# Shaping a nanobody against a DUF2007 protein

The target is a DUF2007 domain-containing protein from Thermoplasmata.

Target sequence: MVYAIFRIEPSNAAKINDVLKDELANRQSVLTRDAGSLGMDGNALYFKVEGSEQGVERAAEILKENGGGVKMPESEAAAINRKIIEEEENAADGMGMIFG

Starting nanobody, numbered sequentially along the chain: EVQLVESGGGLVQPGGSLRLSCAASGSIYFVIIKAWYRQAPGKGRELVAGITNAGRTAYADSVKGRFTISRDNAKNTLYLQMNSLRPEDTAVYYCAFRKGYGRGPGYFDYWGQGTLVTVSS

Every structure and outcome here is a computed prediction, untested by experiment.

## CDR2 and the target's C-terminal region

What does T52D/K99Q do to the starting design, our first incumbent? The binder's Thr52, in CDR2, rests against target Phe99, while its Lys99, in CDR3, has no steady partner.

Result: The variant scores far below the incumbent and cannot be placed reliably on the target. A charge beside an aromatic ring may be costly, though neither mutation is tested alone.

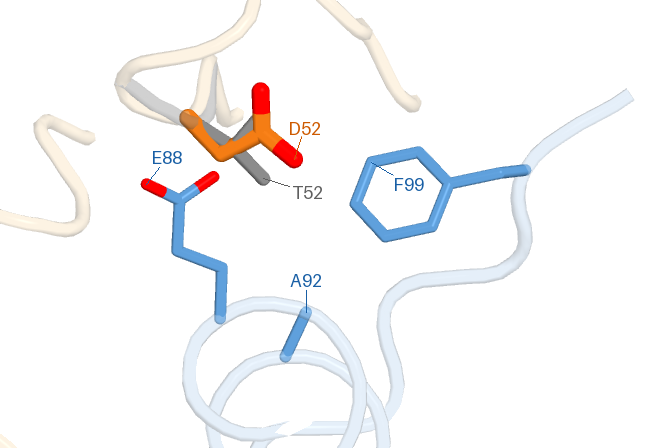
T52D laid onto the earlier pose near target Glu88, Ala92 and Phe99, with the old side chain gray, the new one orange and target residues blue. Only one of the repeated predictions is pictured each time, with dashes for its possible hydrogen bonds; the text goes by what most predictions agree on, which may be fewer bonds.

How does A54L fare, given that the backbone of binder Ala54 hydrogen-bonds to target Glu88?

Result: The modelled interface deteriorates, leaving the binding mode uncertain. Leucine may be too bulky to let the backbone approach Glu88.

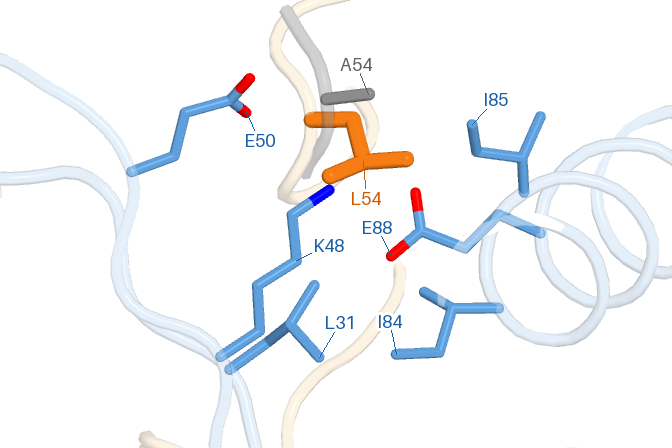
A54L near target Leu31, Ile85 and Glu88.

What about T52K/Y107W? Thr52 lies against target Phe99, and Tyr107 in CDR3 grazes target Met95.

Result: The pair is predicted to destabilize the complex greatly, and no clear arrangement emerges. Both charges have now fared badly at position 52, suggesting it prefers a neutral residue, although each came with another mutation.

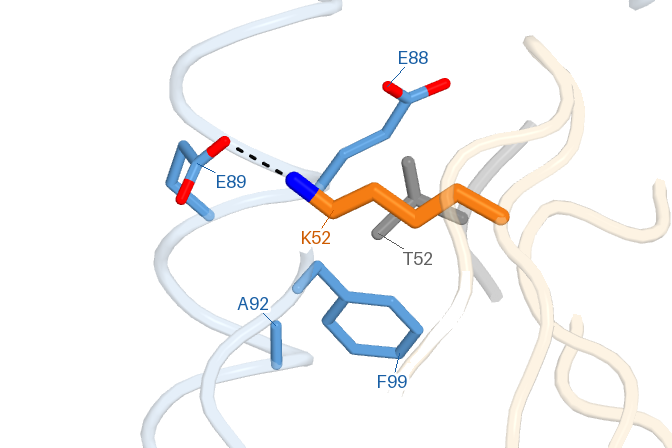
T52K near target Glu88, Glu89 and Phe99.

## CDR3 and CDR1 between helix and strand

What follows from V31I/Y101R? Val31 in CDR1 brushes target Leu31, and Tyr101 in CDR3 leans on Glu87 of the target's C-terminal helix.

Result: The variant scores about level with the incumbent, which stays. Ile31 keeps valine's light contact, while Arg101 skims target Ser37, Glu87, Asn90 and Ala91. The tyrosine ring seems dispensable.

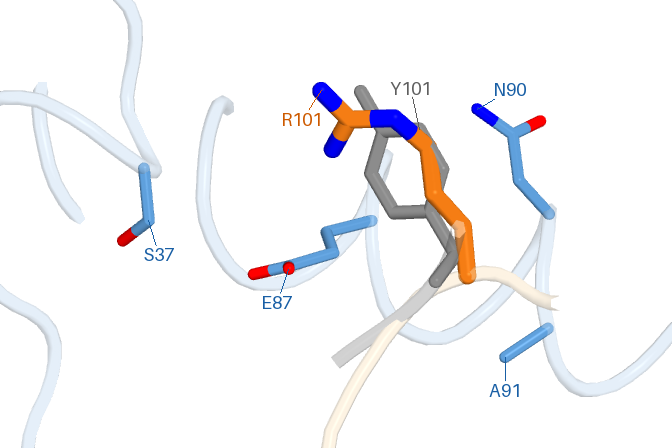
Y101R among target Ser37, Glu87, Asn90 and Ala91.

Binder Arg98 sits against target Ala91. What happens with R98K, which keeps the positive charge?

Result: It scores below the incumbent, without a dependable pose. Charge alone appears insufficient, and arginine's broad, hydrogen-bonding tip may suit this helix better.

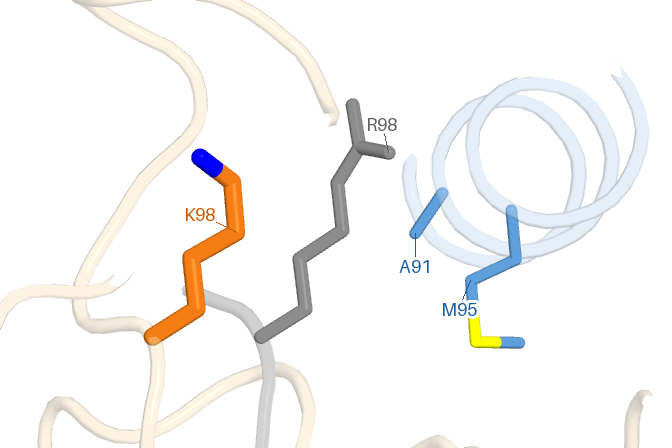
R98K beside target Ala91 and Met95.

And Y29D/R98K? Besides Arg98 on target Ala91, this replaces Tyr29 in CDR1, which contacts target Leu20 and Thr32 and pairs backbones with the latter.

Result: The modelled interface deteriorates sharply, with no settled placement. The loss exceeds that of R98K alone, probably because aspartate suits the hydrophobic patch around Leu20 poorly.

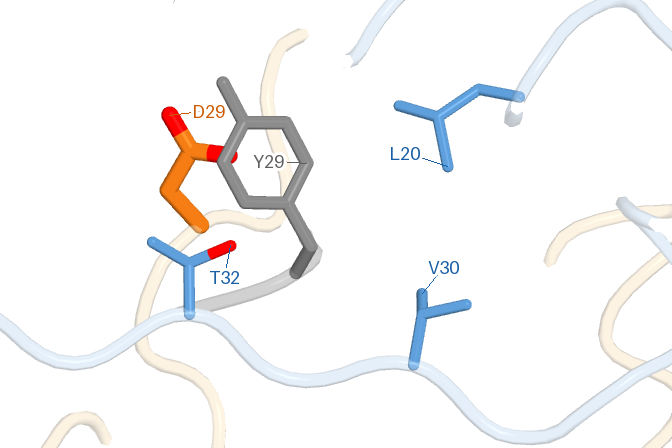
Y29D laid onto the earlier pose near target Leu20, Val30 and Thr32.

Gly106 in CDR3 lightly touches target Gly94 and Met95. What does it mean to add a side chain with G106Q?

Result: The prediction is essentially unchanged, and the mutation is not kept. Gln106 only brushes Met95. Binder Ile32 and Lys99 gain contact with target Arg33, to no evident benefit.

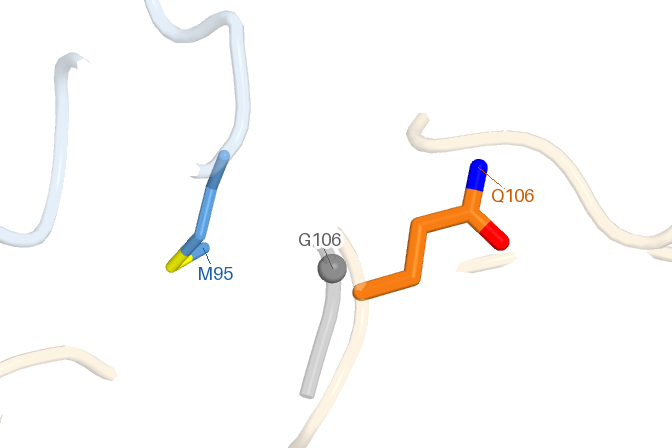
G106Q beside target Met95.

How does V31I/G100A compare? Val31 grazes target Leu31, and Gly100 in CDR3 just reaches target Arg33 and Glu87.

Result: The pair is predicted to destabilize the complex, whose geometry becomes uncertain. Since V31I was tolerated alongside Y101R, suspicion falls on Ala100, which may restrict a turn that glycine allows.

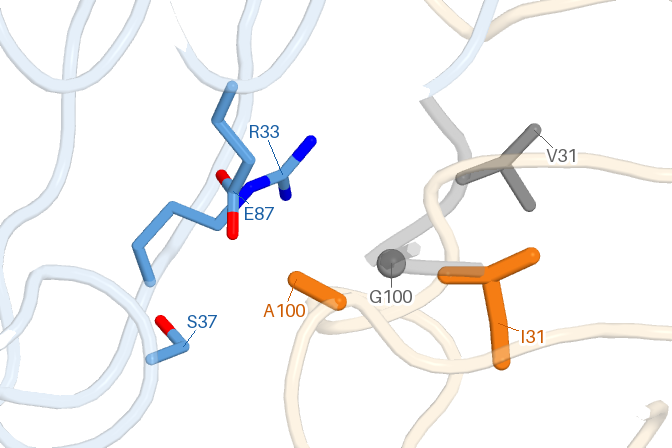
V31I/G100A with target Arg33, Ser37 and Glu87.

What comes of R98K/G106Y, where Arg98 meets target Ala91 and Gly106 skirts target Gly94 and Met95?

Result: This step scores below the incumbent and yields no trustworthy pose. It resembles R98K alone, so the lysine could account for the loss.

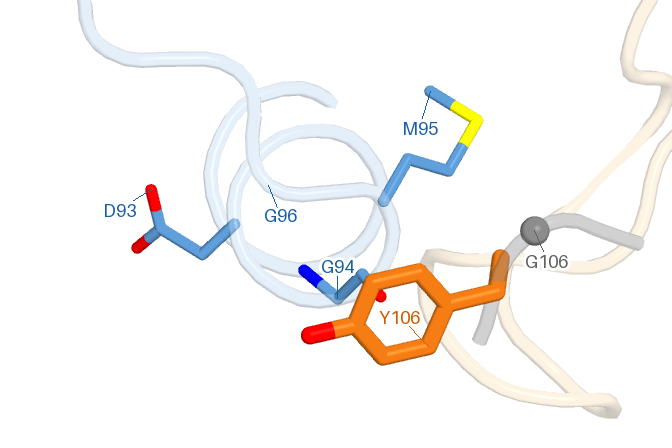
G106Y laid onto the earlier pose near target Asp93, Gly94 and Met95.

## The target strand and the loops around it

Binder Phe30 rests on target Thr32, while binder Asn53 contacts target Leu31 and hydrogen-bonds to Ser29 through both backbone and side chain. What does F30N/N53S do?

Result: The modelled interface deteriorates, and the binder's position is unresolved. Serine may be too short to reproduce asparagine's side-chain bond, but Asn30 could also contribute.

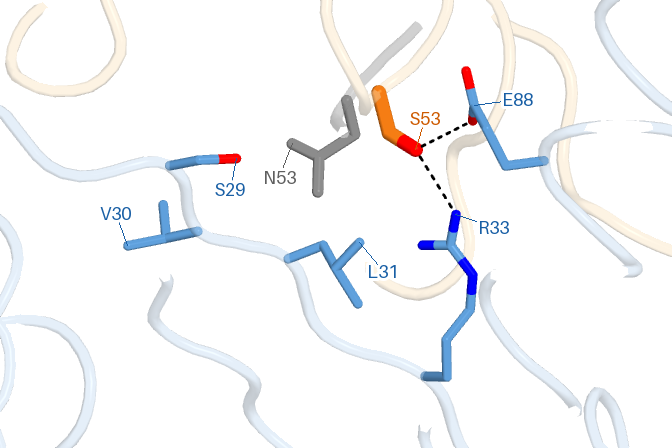
N53S near target Ser29, Val30 and Leu31.

What does Y29L/F30G do along the same strand? Both binder rings lie on target Thr32, and Tyr29 also bonds to its backbone and reaches target Leu20.

Result: The variant scores above the incumbent and replaces it. Leu29 keeps tyrosine's contacts and adds target Val30. The backbones of binder Gly30 and Lys99 hydrogen-bond to target Arg33, and framework Asn73 bonds to the backbone of target Arg27. Leucine may fit the hydrophobic patch while glycine lets the loop settle, but the credit cannot be divided.

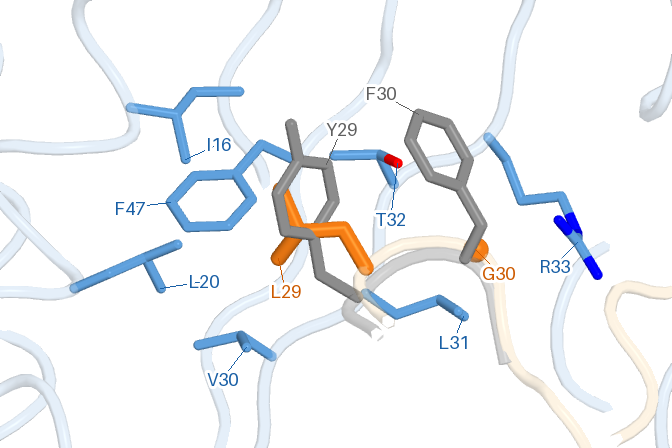
Y29L/F30G near target Leu20, Val30, Thr32 and Arg33.

Ala58 in CDR2 nestles against target Met97, Ile98 and Phe99, and binder Gly100 grazes target Arg33 and Glu87. How does A58V/G100P fare?

Result: It scores far below the new incumbent, with no reliable placement. Branched valine may crowd the target's tail, proline may distort CDR3, or both.

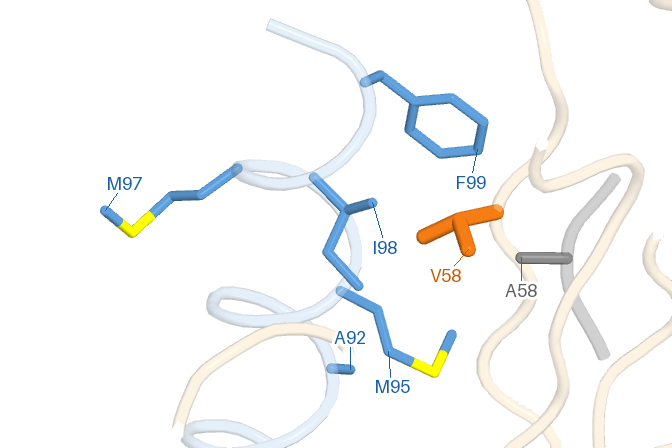
A58V near target Met97, Ile98 and Phe99.

What of I33G/A54D? Ile33 in CDR1 lies among target Ala91, Ala92, Met95 and Met97, and the backbone of Ala54 bonds to target Glu88.

Result: These mutations are predicted to destabilize the complex severely, leaving no convincing pose. Either could be responsible: glycine removes a central hydrophobic side chain, and aspartate brings bulk and negative charge toward Glu88.

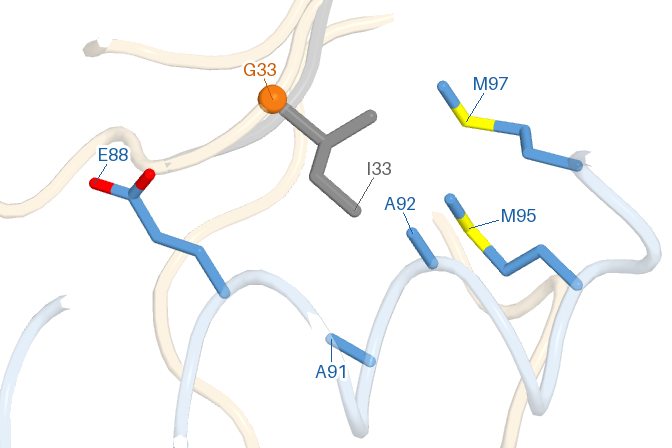
I33G laid onto the earlier pose near target Ala91, Ala92, Met95 and Met97.

Binder Leu29 covers target Leu20, Val30 and Thr32, while binder Ile32 spans target Leu31, Glu87 and Glu88. What happens with L29E/I32R?

Result: The modelled interface deteriorates greatly and loses its defined arrangement. Arginine could in principle pair with the glutamates, but the outcome echoes Y29D/R98K, suggesting that position 29 needs a hydrophobic residue.

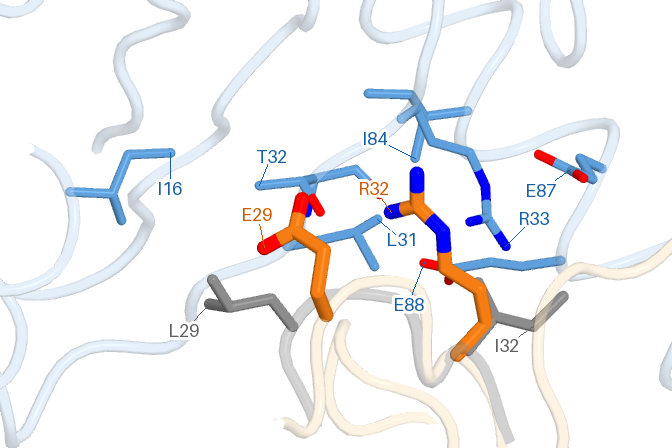
L29E/I32R laid onto the earlier pose near target Leu31, Thr32, Glu87 and Glu88.

## The CDR3 tip and neighboring CDR1

What changes with V31M/P105E? Val31 is at the edge of target Leu31, and Pro105 in CDR3 presses on target Gly94.

Result: The variant scores below the incumbent. Neither new residue holds a steady contact, and the binder shifts. CDR2 gains contacts with target Glu88 and Thr32, but binder Ile32 loses its packing with Leu31 and Glu88, and Ile33 with Ala92. That loss seems to outweigh the gains.

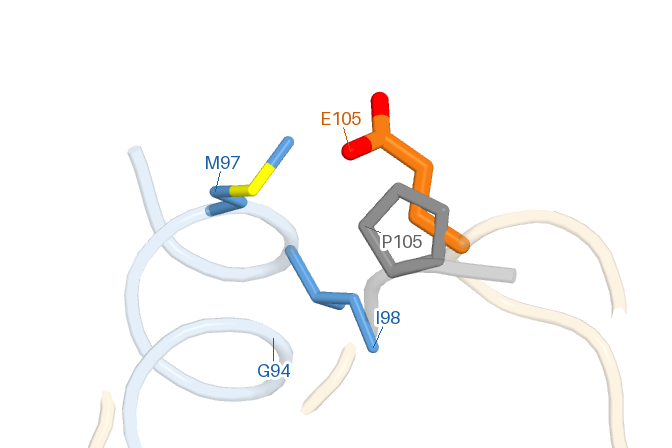
P105E with target Gly94, Met97 and Ile98.

Arg103 in CDR3 has no steady contact with the target. What would you expect from R103Y?

Result: The modelled interface improves, and this becomes the incumbent. Tyr103 lies against target Asp34 and Gly36, its backbone hydrogen-bonding to Asp34. Framework Tyr37 and Leu47 engage target Met95 and Gly96, while CDR1 gives up some packing on Leu31 and Thr32 and its bond to Arg33. The ring plausibly gives the loop tip an anchor worth that trade.

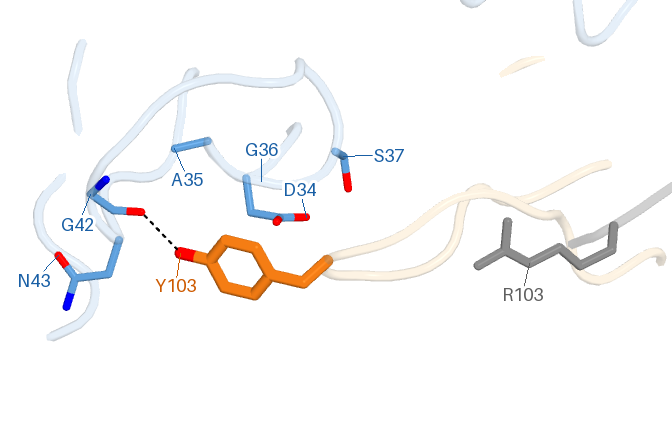
R103Y, with the old binder laid onto the new pose, near target Asp34, Gly36 and Ser37.

Where does I33V/G102D land? Ile33 contacts target Ala91, Ala92, Met95 and Met97, and Gly102 in CDR3 brushes target Asp34 and Ser37.

Result: It scores far below the incumbent, and no pose is dependable. Valine may underfill the hydrophobic site, though this step alone cannot separate its effect from the aspartate's.

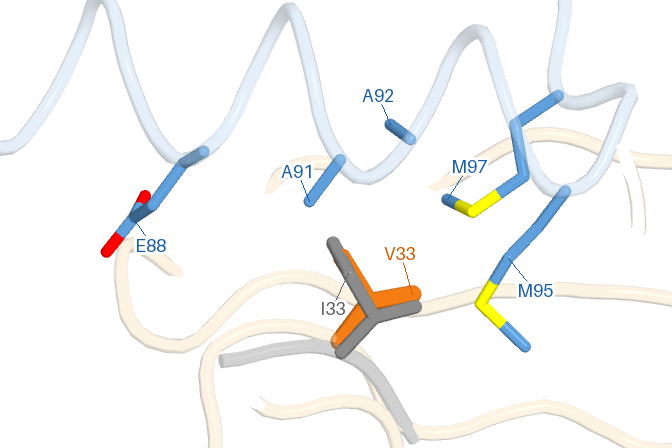
I33V laid onto the earlier pose near target Ala91, Ala92, Met95 and Met97.

And G102D/F108Y? Gly102 again starts in light contact with target Asp34 and Ser37, while binder Phe108 has no steady partner in this incumbent.

Result: The pair is predicted to stabilize the complex, and both mutations are carried forward. The contacts do not explain why: Asp102 sits near the like charge of Asp34, and Tyr108 makes no lasting contact. Since Asp102 is tolerated here, I33V becomes the likelier cause of the previous loss.

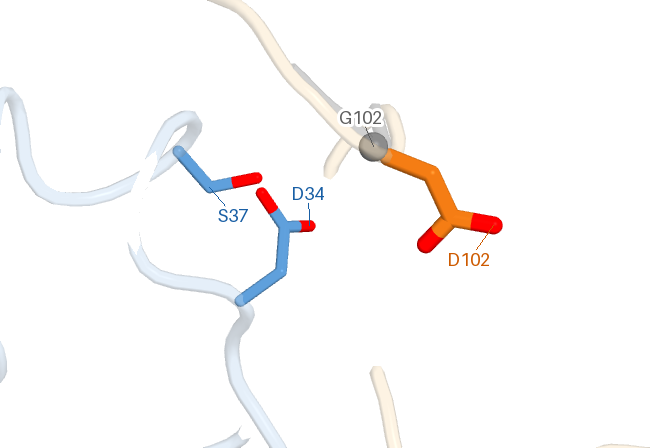
G102D beside target Asp34 and Ser37.

What does L29F/G30R bring? Leu29 contacts target Leu20 and Val30 and pairs backbones with Thr32, while Gly30 skims target Leu31 and Thr32.

Result: The modelled interface deteriorates. Phe29 keeps the backbone bond and Leu20, trading Val30 for target Ile16. Arg30 forms a salt bridge with target Asp34 but approaches the positive Arg33, and binder Tyr103 loses its hold on Asp34. Arginine may be displacing a more useful contact.

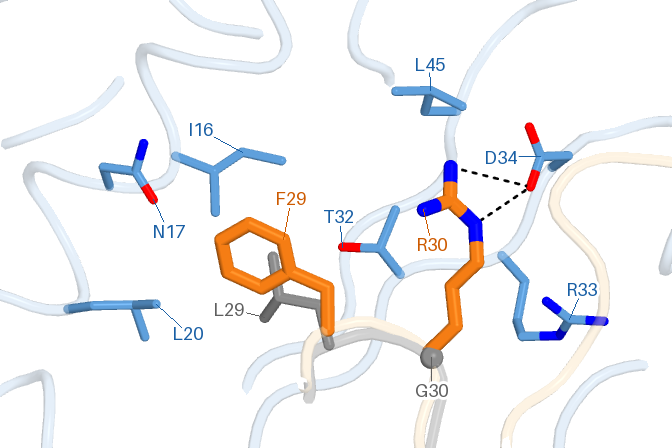
L29F/G30R near target Ile16, Leu20, Arg33 and Asp34.

## The whole interface

The best design carries Y29L/F30G/G102D/R103Y/F108Y. It scores far above the start, and its interface is predicted with confidence.

Final sequence: EVQLVESGGGLVQPGGSLRLSCAASGSILGVIIKAWYRQAPGKGRELVAGITNAGRTAYADSVKGRFTISRDNAKNTLYLQMNSLRPEDTAVYYCAFRKGYDYGPGYYDYWGQGTLVTVSS

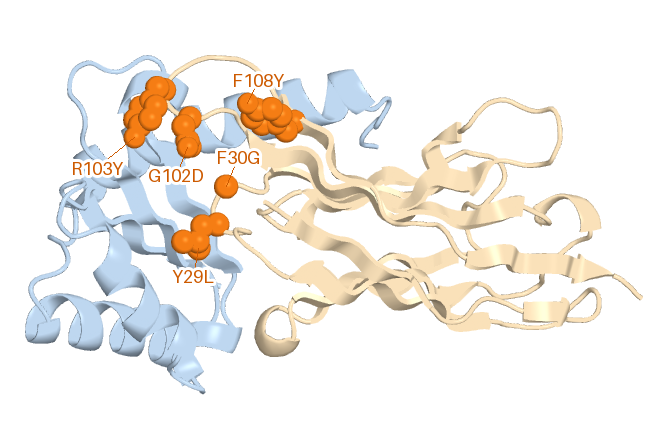
The final complex, with the target pale blue, the binder pale orange and side chains that differ from the start as orange spheres.

So what does this target want? Along its C-terminal helix and tail, the predictions favor isoleucine at binder position 33 and compact, neutral Thr52 and Ala58 against target Phe99. Single mutations support arginine over lysine at 98 and alanine over leucine at 54. Binder Ile32, framework Tyr37 and Leu47, and a salt bridge from Arg56 to target Glu89 complete this face.

Along the target strand, the predictions favor hydrophobic Leu29 paired with Gly30, and hydrogen bonding from Asn53, with framework Asn73 and Ala74 holding the target backbone just before the strand. At the CDR3 tip, they favor tyrosine over arginine at 103, against target Asp34.

The changes to avoid, inferred mostly from paired mutations, are charge at 29 or 52, a smaller residue at 33, added bulk at 54 or 58, replacement of Gly100, and a side chain at 30 that competes with Tyr103.